Q: The target is the bacterial protein Lmo1659: MITYYFNNKADDKGRHEVHERTCRYLPENKTEIGVFSSCQDAIRQAKLQHFQKEFDGCFWCSRSCHKG

The starting antibody Fv is: VH: QVQLVQSGAEVKKPGSSVKVSCKASGGTLRNYIVHWVRQAPGQGLEWMGIIRFKEGLPYYNQRFKGRVTITADESTSTAYMELSSLRSEDTAVYYCARSKIAGRSSRNLDVWGQGTLVTVSS VL: DIVMTQTPLSLSVTPGQPASISCRSSQSVLDEDGKEQLHWYLQKPGQSPQLLIYEASNRFSGVPDRFSGSGSGTDFTLKISRVEAEDVGVYYCMQSVQTLITFGQGTKLEIK

This is the structural model for those sequences.
Amino acid sequence: MITYYFNNKADDKGRHEVHERTCRYLPENKTEIGVFSSCQDAIRQAKLQHFQKEFDGCFWCSRSCHKG
Amino acid sequence: QVQLVQSGAEVKKPGSSVKVSCKASGGTLRNYIVHWVRQAPGQGLEWMGIIRFKEGLPYYNQRFKGRVTITADESTSTAYMELSSLRSEDTAVYYCARSKIAGRSSRNLDVWGQGTLVTVSS
Amino acid sequence: DIVMTQTPLSLSVTPGQPASISCRSSQSVLDEDGKEQLHWYLQKPGQSPQLLIYEASNRFSGVPDRFSGSGSGTDFTLKISRVEAEDVGVYYCMQSVQTLITFGQGTKLEIK
Repeated sequence: MITYYFNNKADDKGRHEVHERTCRYLPENKTEIGVFSSCQDAIRQAKLQHFQKEFDGCFWCSRSCHKG
Repeated sequence: QVQLVQSGAEVKKPGSSVKVSCKASGGTLRNYIVHWVRQAPGQGLEWMGIIRFKEGLPYYNQRFKGRVTITADESTSTAYMELSSLRSEDTAVYYCARSKIAGRSSRNLDVWGQGTLVTVSS
Repeated sequence: DIVMTQTPLSLSVTPGQPASISCRSSQSVLDEDGKEQLHWYLQKPGQSPQLLIYEASNRFSGVPDRFSGSGSGTDFTLKISRVEAEDVGVYYCMQSVQTLITFGQGTKLEIK
């Protein structure tokens, strides 16, 4: 299990990118989601906490959740 | 343009349940949140809960203490709200409305259904 | 919960005269993107609510320019520069900065 964050800045498609705590590309301007065993669980929780936002997995640390 | 069409008026007895439908016509709800709002006679608007239509993820106003269930059927572009253990104070017009999902979109309710009167009486 | 308080709760206006409705929130409605998530709706007699003003000051499509919104933070105002008979109904402010959405109590506008 590891801490996940989302980038406070949305990308050009309106999605907030999700990263593990140890991700090389972890943004400075971020919000903590919590501790999870998968990016899928982290994104589900992020949607519940931030109902109006969309999320995407980081290509590098959250590949199975990455939509591009 | 998109219209939200709700099911017809219902008369219910105390202790029963009601399920109201809200169908999108002329568009999709895929990238929207569907809201349920009720209005008792002569009263203001009371927000009941929402669902992220695509994911089927609901969020409820705790005032209803688990009596409300909100669901979505993407194949029919229809959202549903079920209110259980009905009491006379649940007599109201029930509205559905939508807002966009996106961090950059305004979080307003741009399209509303016509409303469904639910009367709870002995 | 963010409490939304409207004043007055009712007003009677002579046609052609201005009207002003206040909405105050118990907490800021400013979101992380700098947008005031404060919206105004009109519910005409026998109708569903309809969007008038979004994000405090933006008129929704088709809304006449005699309607204007202003304010920031916790204090917001809806103004009608010249009230017409079709403006009769109940006006609601709404915050959507939080997932738990709340409405003001409503302000009933009548023609004198």

A: All structures and binding effects here are predictions from modelled interfaces, not measurements.

Q: Numbering each chain sequentially, with H: for heavy, L: for light and no prefix for the target, what does H:I50D + H:E55H + H:Y59L do?

A: It is predicted to weaken binding. H:I50 and H:Y59 originally rest against F51, and H:E55 forms a salt bridge with K47. The variant cannot be placed reliably, but losing that bridge and putting charge beside an aromatic ring are plausible costs.

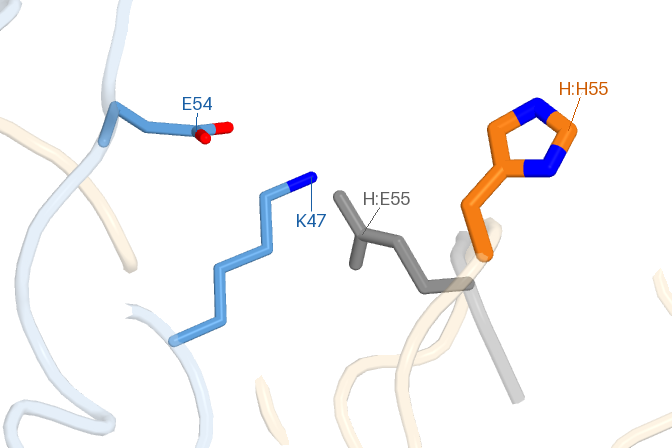
H:E55H is overlaid on the earlier pose, old side chain gray, new orange, and target residues K47 and E54 blue. Here and below, any dashes link polar atoms that lie close in one sampled model; some don't hold up in repeat predictions, and the text doesn't count them.

Q: What about H:R52E + H:P58F?

A: Binding is less likely, by the model. H:R52 pairs with E54 and hydrogen-bonds to the backbone of F51 and K53, while H:P58 only grazes the target. The new pose is uncertain, though glutamate cannot donate those bonds.

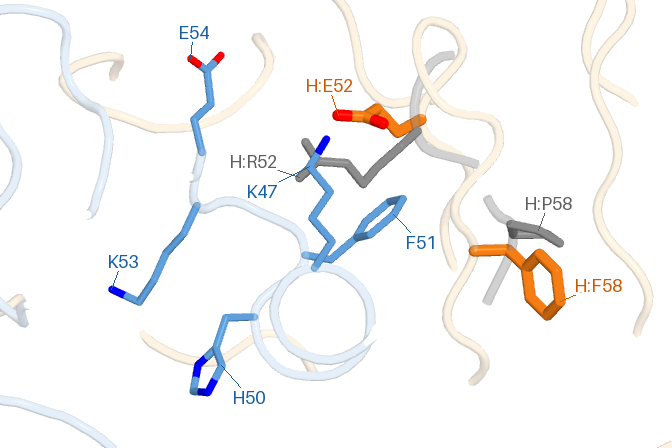
H:R52E + H:P58F appears with K47, F51, K53 and E54.

Q: And H:R52N + H:R107Q?

A: This too is predicted to weaken binding, with no dependable pose. Asparagine may be too short to replace H:R52, but the contact of H:R107 with Q52 is also at stake.

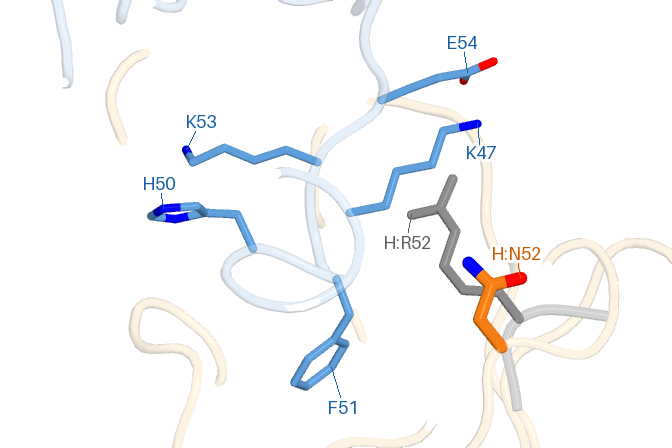
H:R52N is shown with K47, F51, K53 and E54.

Q: How does H:I50V fare?

A: It is predicted to strengthen binding and becomes the running best. The smaller valine still meets F51, while H:W47 gains contact with F51, H:L57 with R44 and L:E32 with target residue H16. This resettling may outweigh the lost salt bridge between H:K54 and E54.

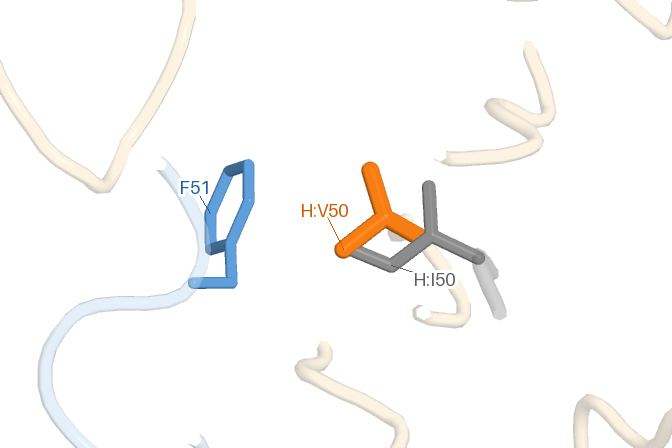
H:I50V is shown beside F51.

Q: What comes of adding H:S106G + L:T99V?

A: The model makes binding less likely. H:106 has no stable contact either way, and L:99 stays against F51. However, the pose shifts and the contacts just gained disappear, possibly because glycine loosens CDR-H3.

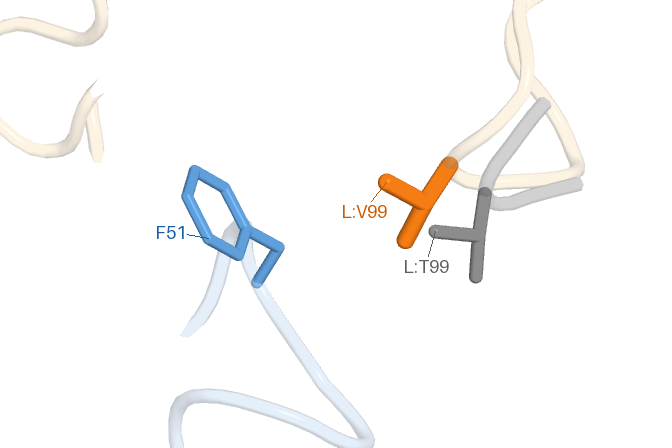
L:T99V appears with F51, the old binder overlaid on the new pose.

Q: And H:G103Y + H:R107Q + L:S96H?

A: Weaker binding is predicted. The tyrosine reaches G14, but H:107 lets go of Q52, and the histidine only skims F51 and Q52. L:E32 also loses its salt bridge with K53, which may add to the cost.

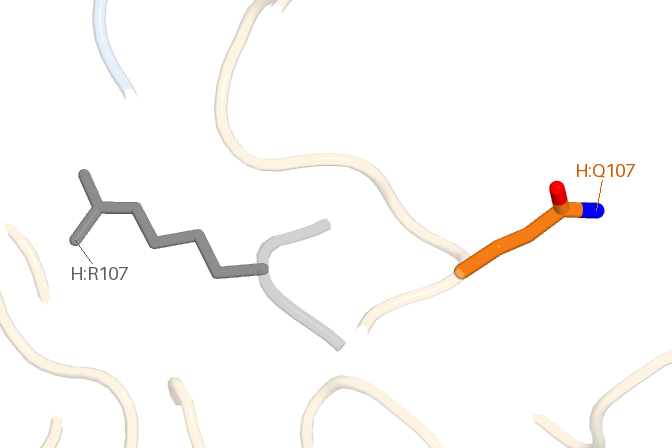
H:R107Q is shown with the old binder overlaid on the new pose and no target residue close enough to draw.

Q: What does H:I33N + H:P58T + H:A102N do?

A: It is more likely to bind, by the model, and all three mutations are kept. In CDR-H1, H:N33 retains contact with F51 and adds a hydrogen bond to its backbone. In CDR-H3, H:N102 stays against E54 and bonds to the backbone of G14 and Q52. H:T58 remains peripheral. Satisfying exposed backbone groups plausibly helps, though no mutation is isolated.

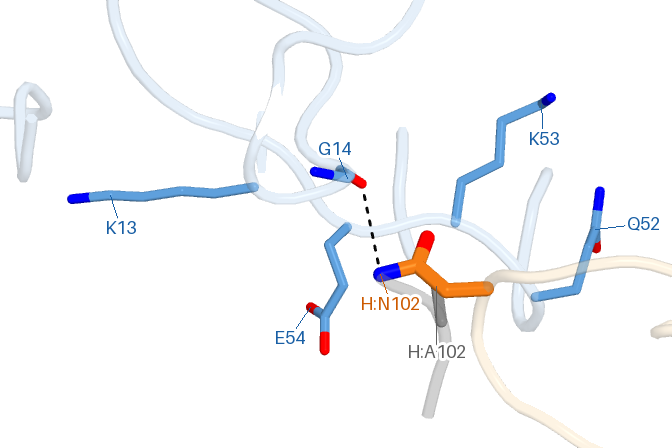
H:A102N is shown among K13, G14, Q52, K53 and E54.

Q: How about H:F53V + L:T99V + L:L100P?

A: The combination is predicted to strengthen binding and becomes the running best. L:V99 gives up threonine's bonds to the L48 and Q49 backbone, but holds Q49 through its own backbone and stays on F51. The other two positions make no lasting contact before or after. Elsewhere, F51 trades several partners for H:H35, H:R52 bonds to the K47 backbone, and H:K54 regains E54. Since L:T99V also appeared in a losing trial, context seems to matter.

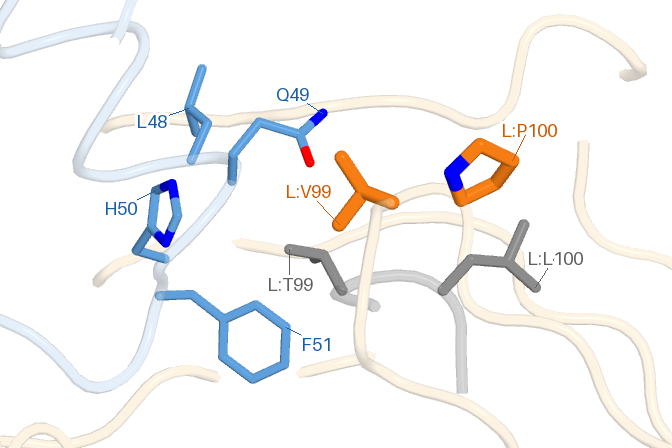
L:T99V + L:L100P appears with L48, Q49, H50 and F51 of the target.

Q: And H:L57H + H:T58N + H:N102D?

A: Predicted binding weakens. H:57 keeps R44 but loses K47, whose aliphatic stem may suit leucine better. H:58 stays marginal and H:102 keeps its backbone bond to Q52, although aspartate could be unwelcome near E54.

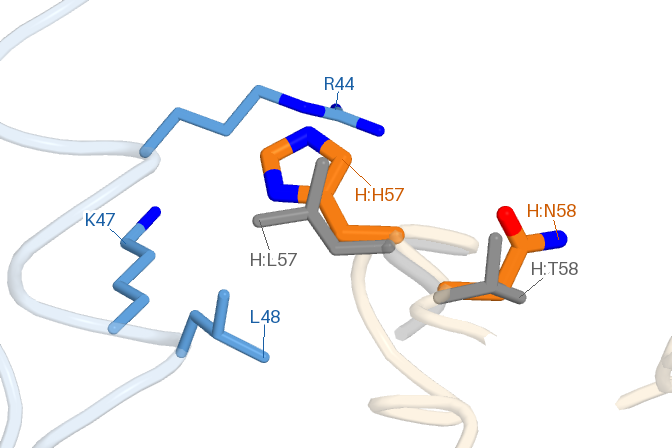
H:L57H + H:T58N is shown with R44, K47 and L48.

Q: What happens with H:V50I + L:V97N?

A: Binding becomes more likely, by the model, and both carry forward. H:V50 no longer reaches F51 in the running best, and the longer isoleucine restores that contact. L:97 only brushes Q49 either way. The preferred size at H:50 apparently depends on its surroundings.

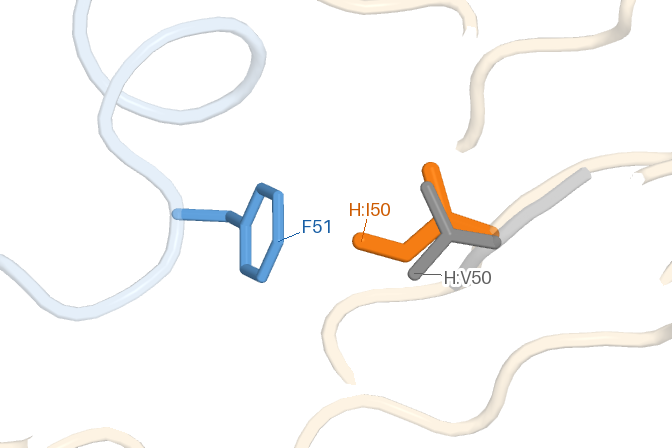
H:V50I is shown beside F51.

Q: What about H:N33T + H:S105G + L:V29L?

A: Predicted binding is about the same, so the running best stands. H:T33 touches F51 without the hydrogen bond, while H:G105 gains a backbone bond to Q52. L:29 stays off the interface.

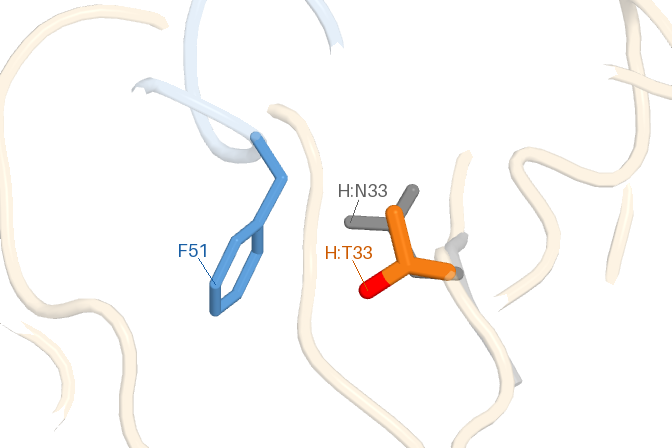
H:N33T appears next to F51.

Q: And H:S106R alone?

A: It is predicted to weaken binding. Either side chain hardly meets Q52, so the effect looks indirect: H:G103 loses its backbone bond to Q52, and H:S99 and L:S96 come away from F51. The bulky arginine may disturb CDR-H3.

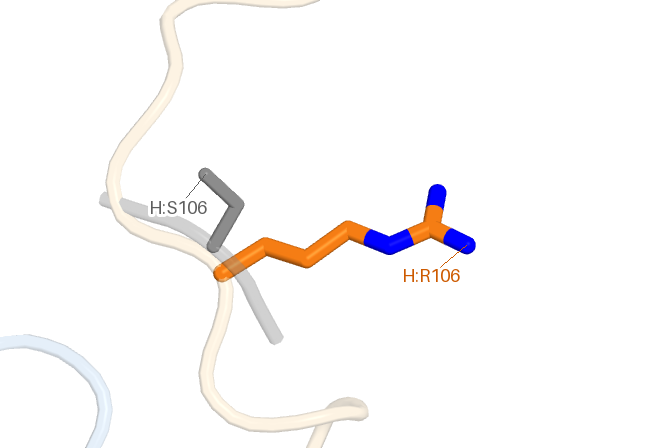
H:S106R is shown with no target residue near enough to draw.

Q: How does H:R52W + H:Y59I + L:E32Y fare?

A: It is far less likely to bind, by the model. In the running best, H:R52 bonds to the backbone of K47, F51 and K53, H:Y59 lies against L48, and L:E32 pairs with K53 and bonds to target H50. No reliable pose emerges, but the aromatic replacements probably cannot reproduce that polar network.

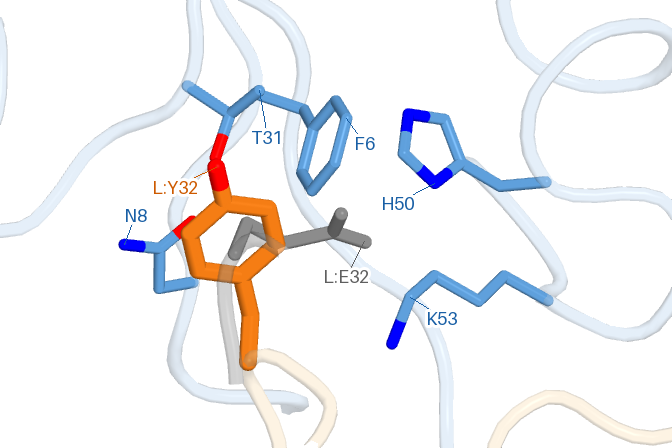
L:E32Y appears with target residues F6, N8, T31, H50 and K53.

Q: What does H:N102I + H:S105G do?

A: Much weaker binding is predicted. Beforehand, H:N102 bonds backbone to backbone with Q52, which H:S105 merely grazes; afterward, the pose is unresolved. H:S105G appeared in a neutral trial, so suspicion falls on the branched, nonpolar isoleucine, without proof.

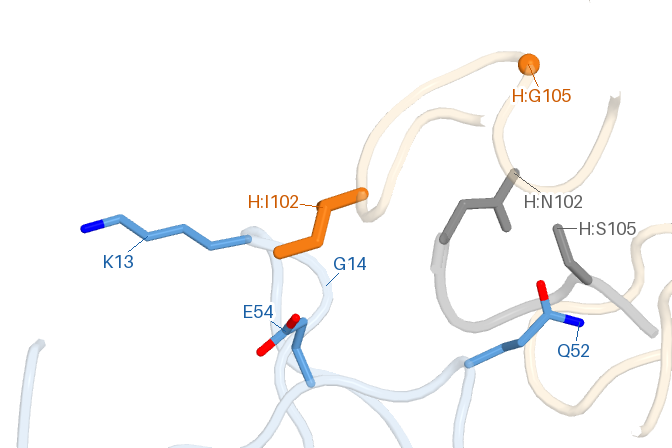
H:N102I + H:S105G is shown with K13, G14, Q52 and E54.

Q: And H:I101V + H:S105G + H:R107Q?

A: This is predicted to weaken binding greatly. H:V101 still meets E54, and H:105 stays marginal. H:Q107 keeps F51 and Q52 but drops the hydrogen bond to target H50, and L:E32 leaves T31. Arginine's reach may matter, though these modest changes do not explain so large a fall.

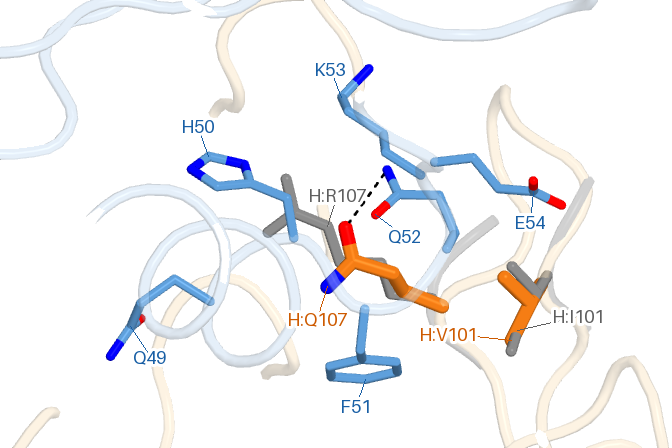
H:R107Q + H:I101V appears with the target stretch from Q49 to E54.

Q: What about H:N102G + H:S105G + L:E32D?

A: It is about as likely to bind, by the model, and is not kept. H:G102 preserves the Q52 bond, which needs no side chain, and H:105 remains peripheral. The shorter L:D32 loses F6 but still engages target H50 and K53, suggesting that charge matters more than length there.

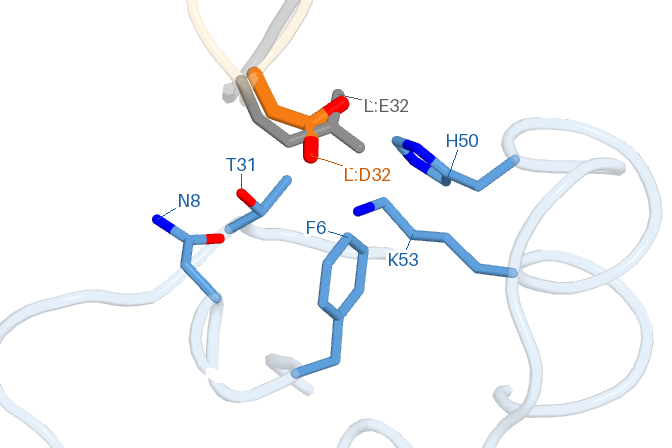
L:E32D is shown with target residues F6, N8, T31, H50 and K53.

Q: How about H:K100L + H:S105T + L:V99S?

A: The model makes this less likely to bind. Both heavy positions scarcely reach the target before or after. L:S99 loses valine's packing against Q49 and F51 and the backbone bond to Q49, which is the likeliest cause.

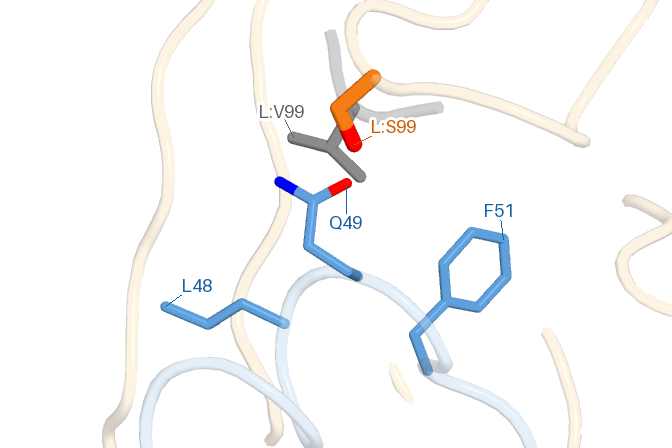
L:V99S appears with L48, Q49 and F51.

Q: And H:N33T by itself?

A: Predicted binding is essentially unchanged, and H:N33 stays. Threonine keeps contact with F51 but loses the bond to its backbone, while H:R107 loses its bond to target H50. Neither bond therefore seems essential here.

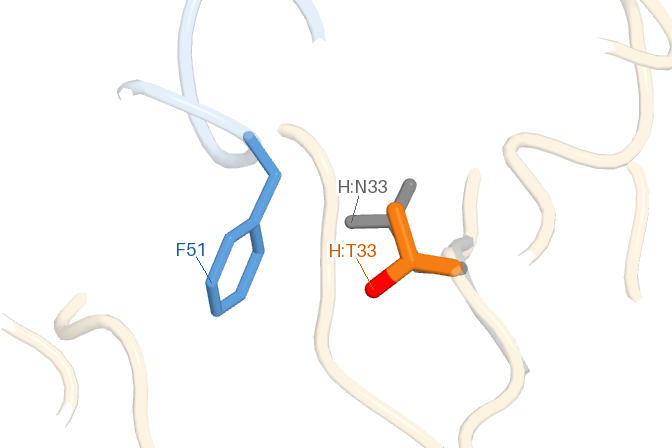
H:N33T is shown against F51.

Q: Which design is best overall?

A: Predicted to bind far more strongly than the start, it carries H:I33N + H:F53V + H:P58T + H:A102N + L:V97N + L:T99V + L:L100P, with H:I50 restored: VH: QVQLVQSGAEVKKPGSSVKVSCKASGGTLRNYNVHWVRQAPGQGLEWMGIIRVKEGLTYYNQRFKGRVTITADESTSTAYMELSSLRSEDTAVYYCARSKINGRSSRNLDVWGQGTLVTVSS VL: DIVMTQTPLSLSVTPGQPASISCRSSQSVLDEDGKEQLHWYLQKPGQSPQLLIYEASNRFSGVPDRFSGSGSGTDFTLKISRVEAEDVGVYYCMQSNQVPITFGQGTKLEIK

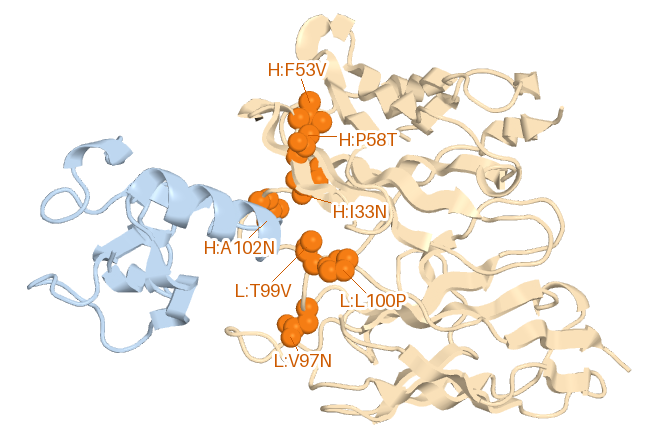
The whole final complex shows the target in pale blue, the binder in pale orange and the mutated side chains as orange spheres.

Q: What does this target want from a binder?

A: The predictions favor surrounding F51 and hydrogen-bonding to its loop. H:N33, H:H35, H:I50 and L:V99 help enclose the ring, with aliphatic side chains preferred at H:50 and L:99, and asparagine or threonine at H:33. H:R52 bonds to the target backbone, H:R107 engages Q52, and the backbone of H:102 and H:103 pairs with that of Q52. Around this core, the predictions favor an acid at L:32 for K53, glutamate at H:55 for K47, and leucine at H:57 along the helix.

They disfavor arginine at H:106. On the less direct evidence of combined mutations, they also disfavor replacing H:R52 or H:R107, aspartate at H:50, serine at L:99, and isoleucine or aspartate at H:102, where asparagine or glycine fits.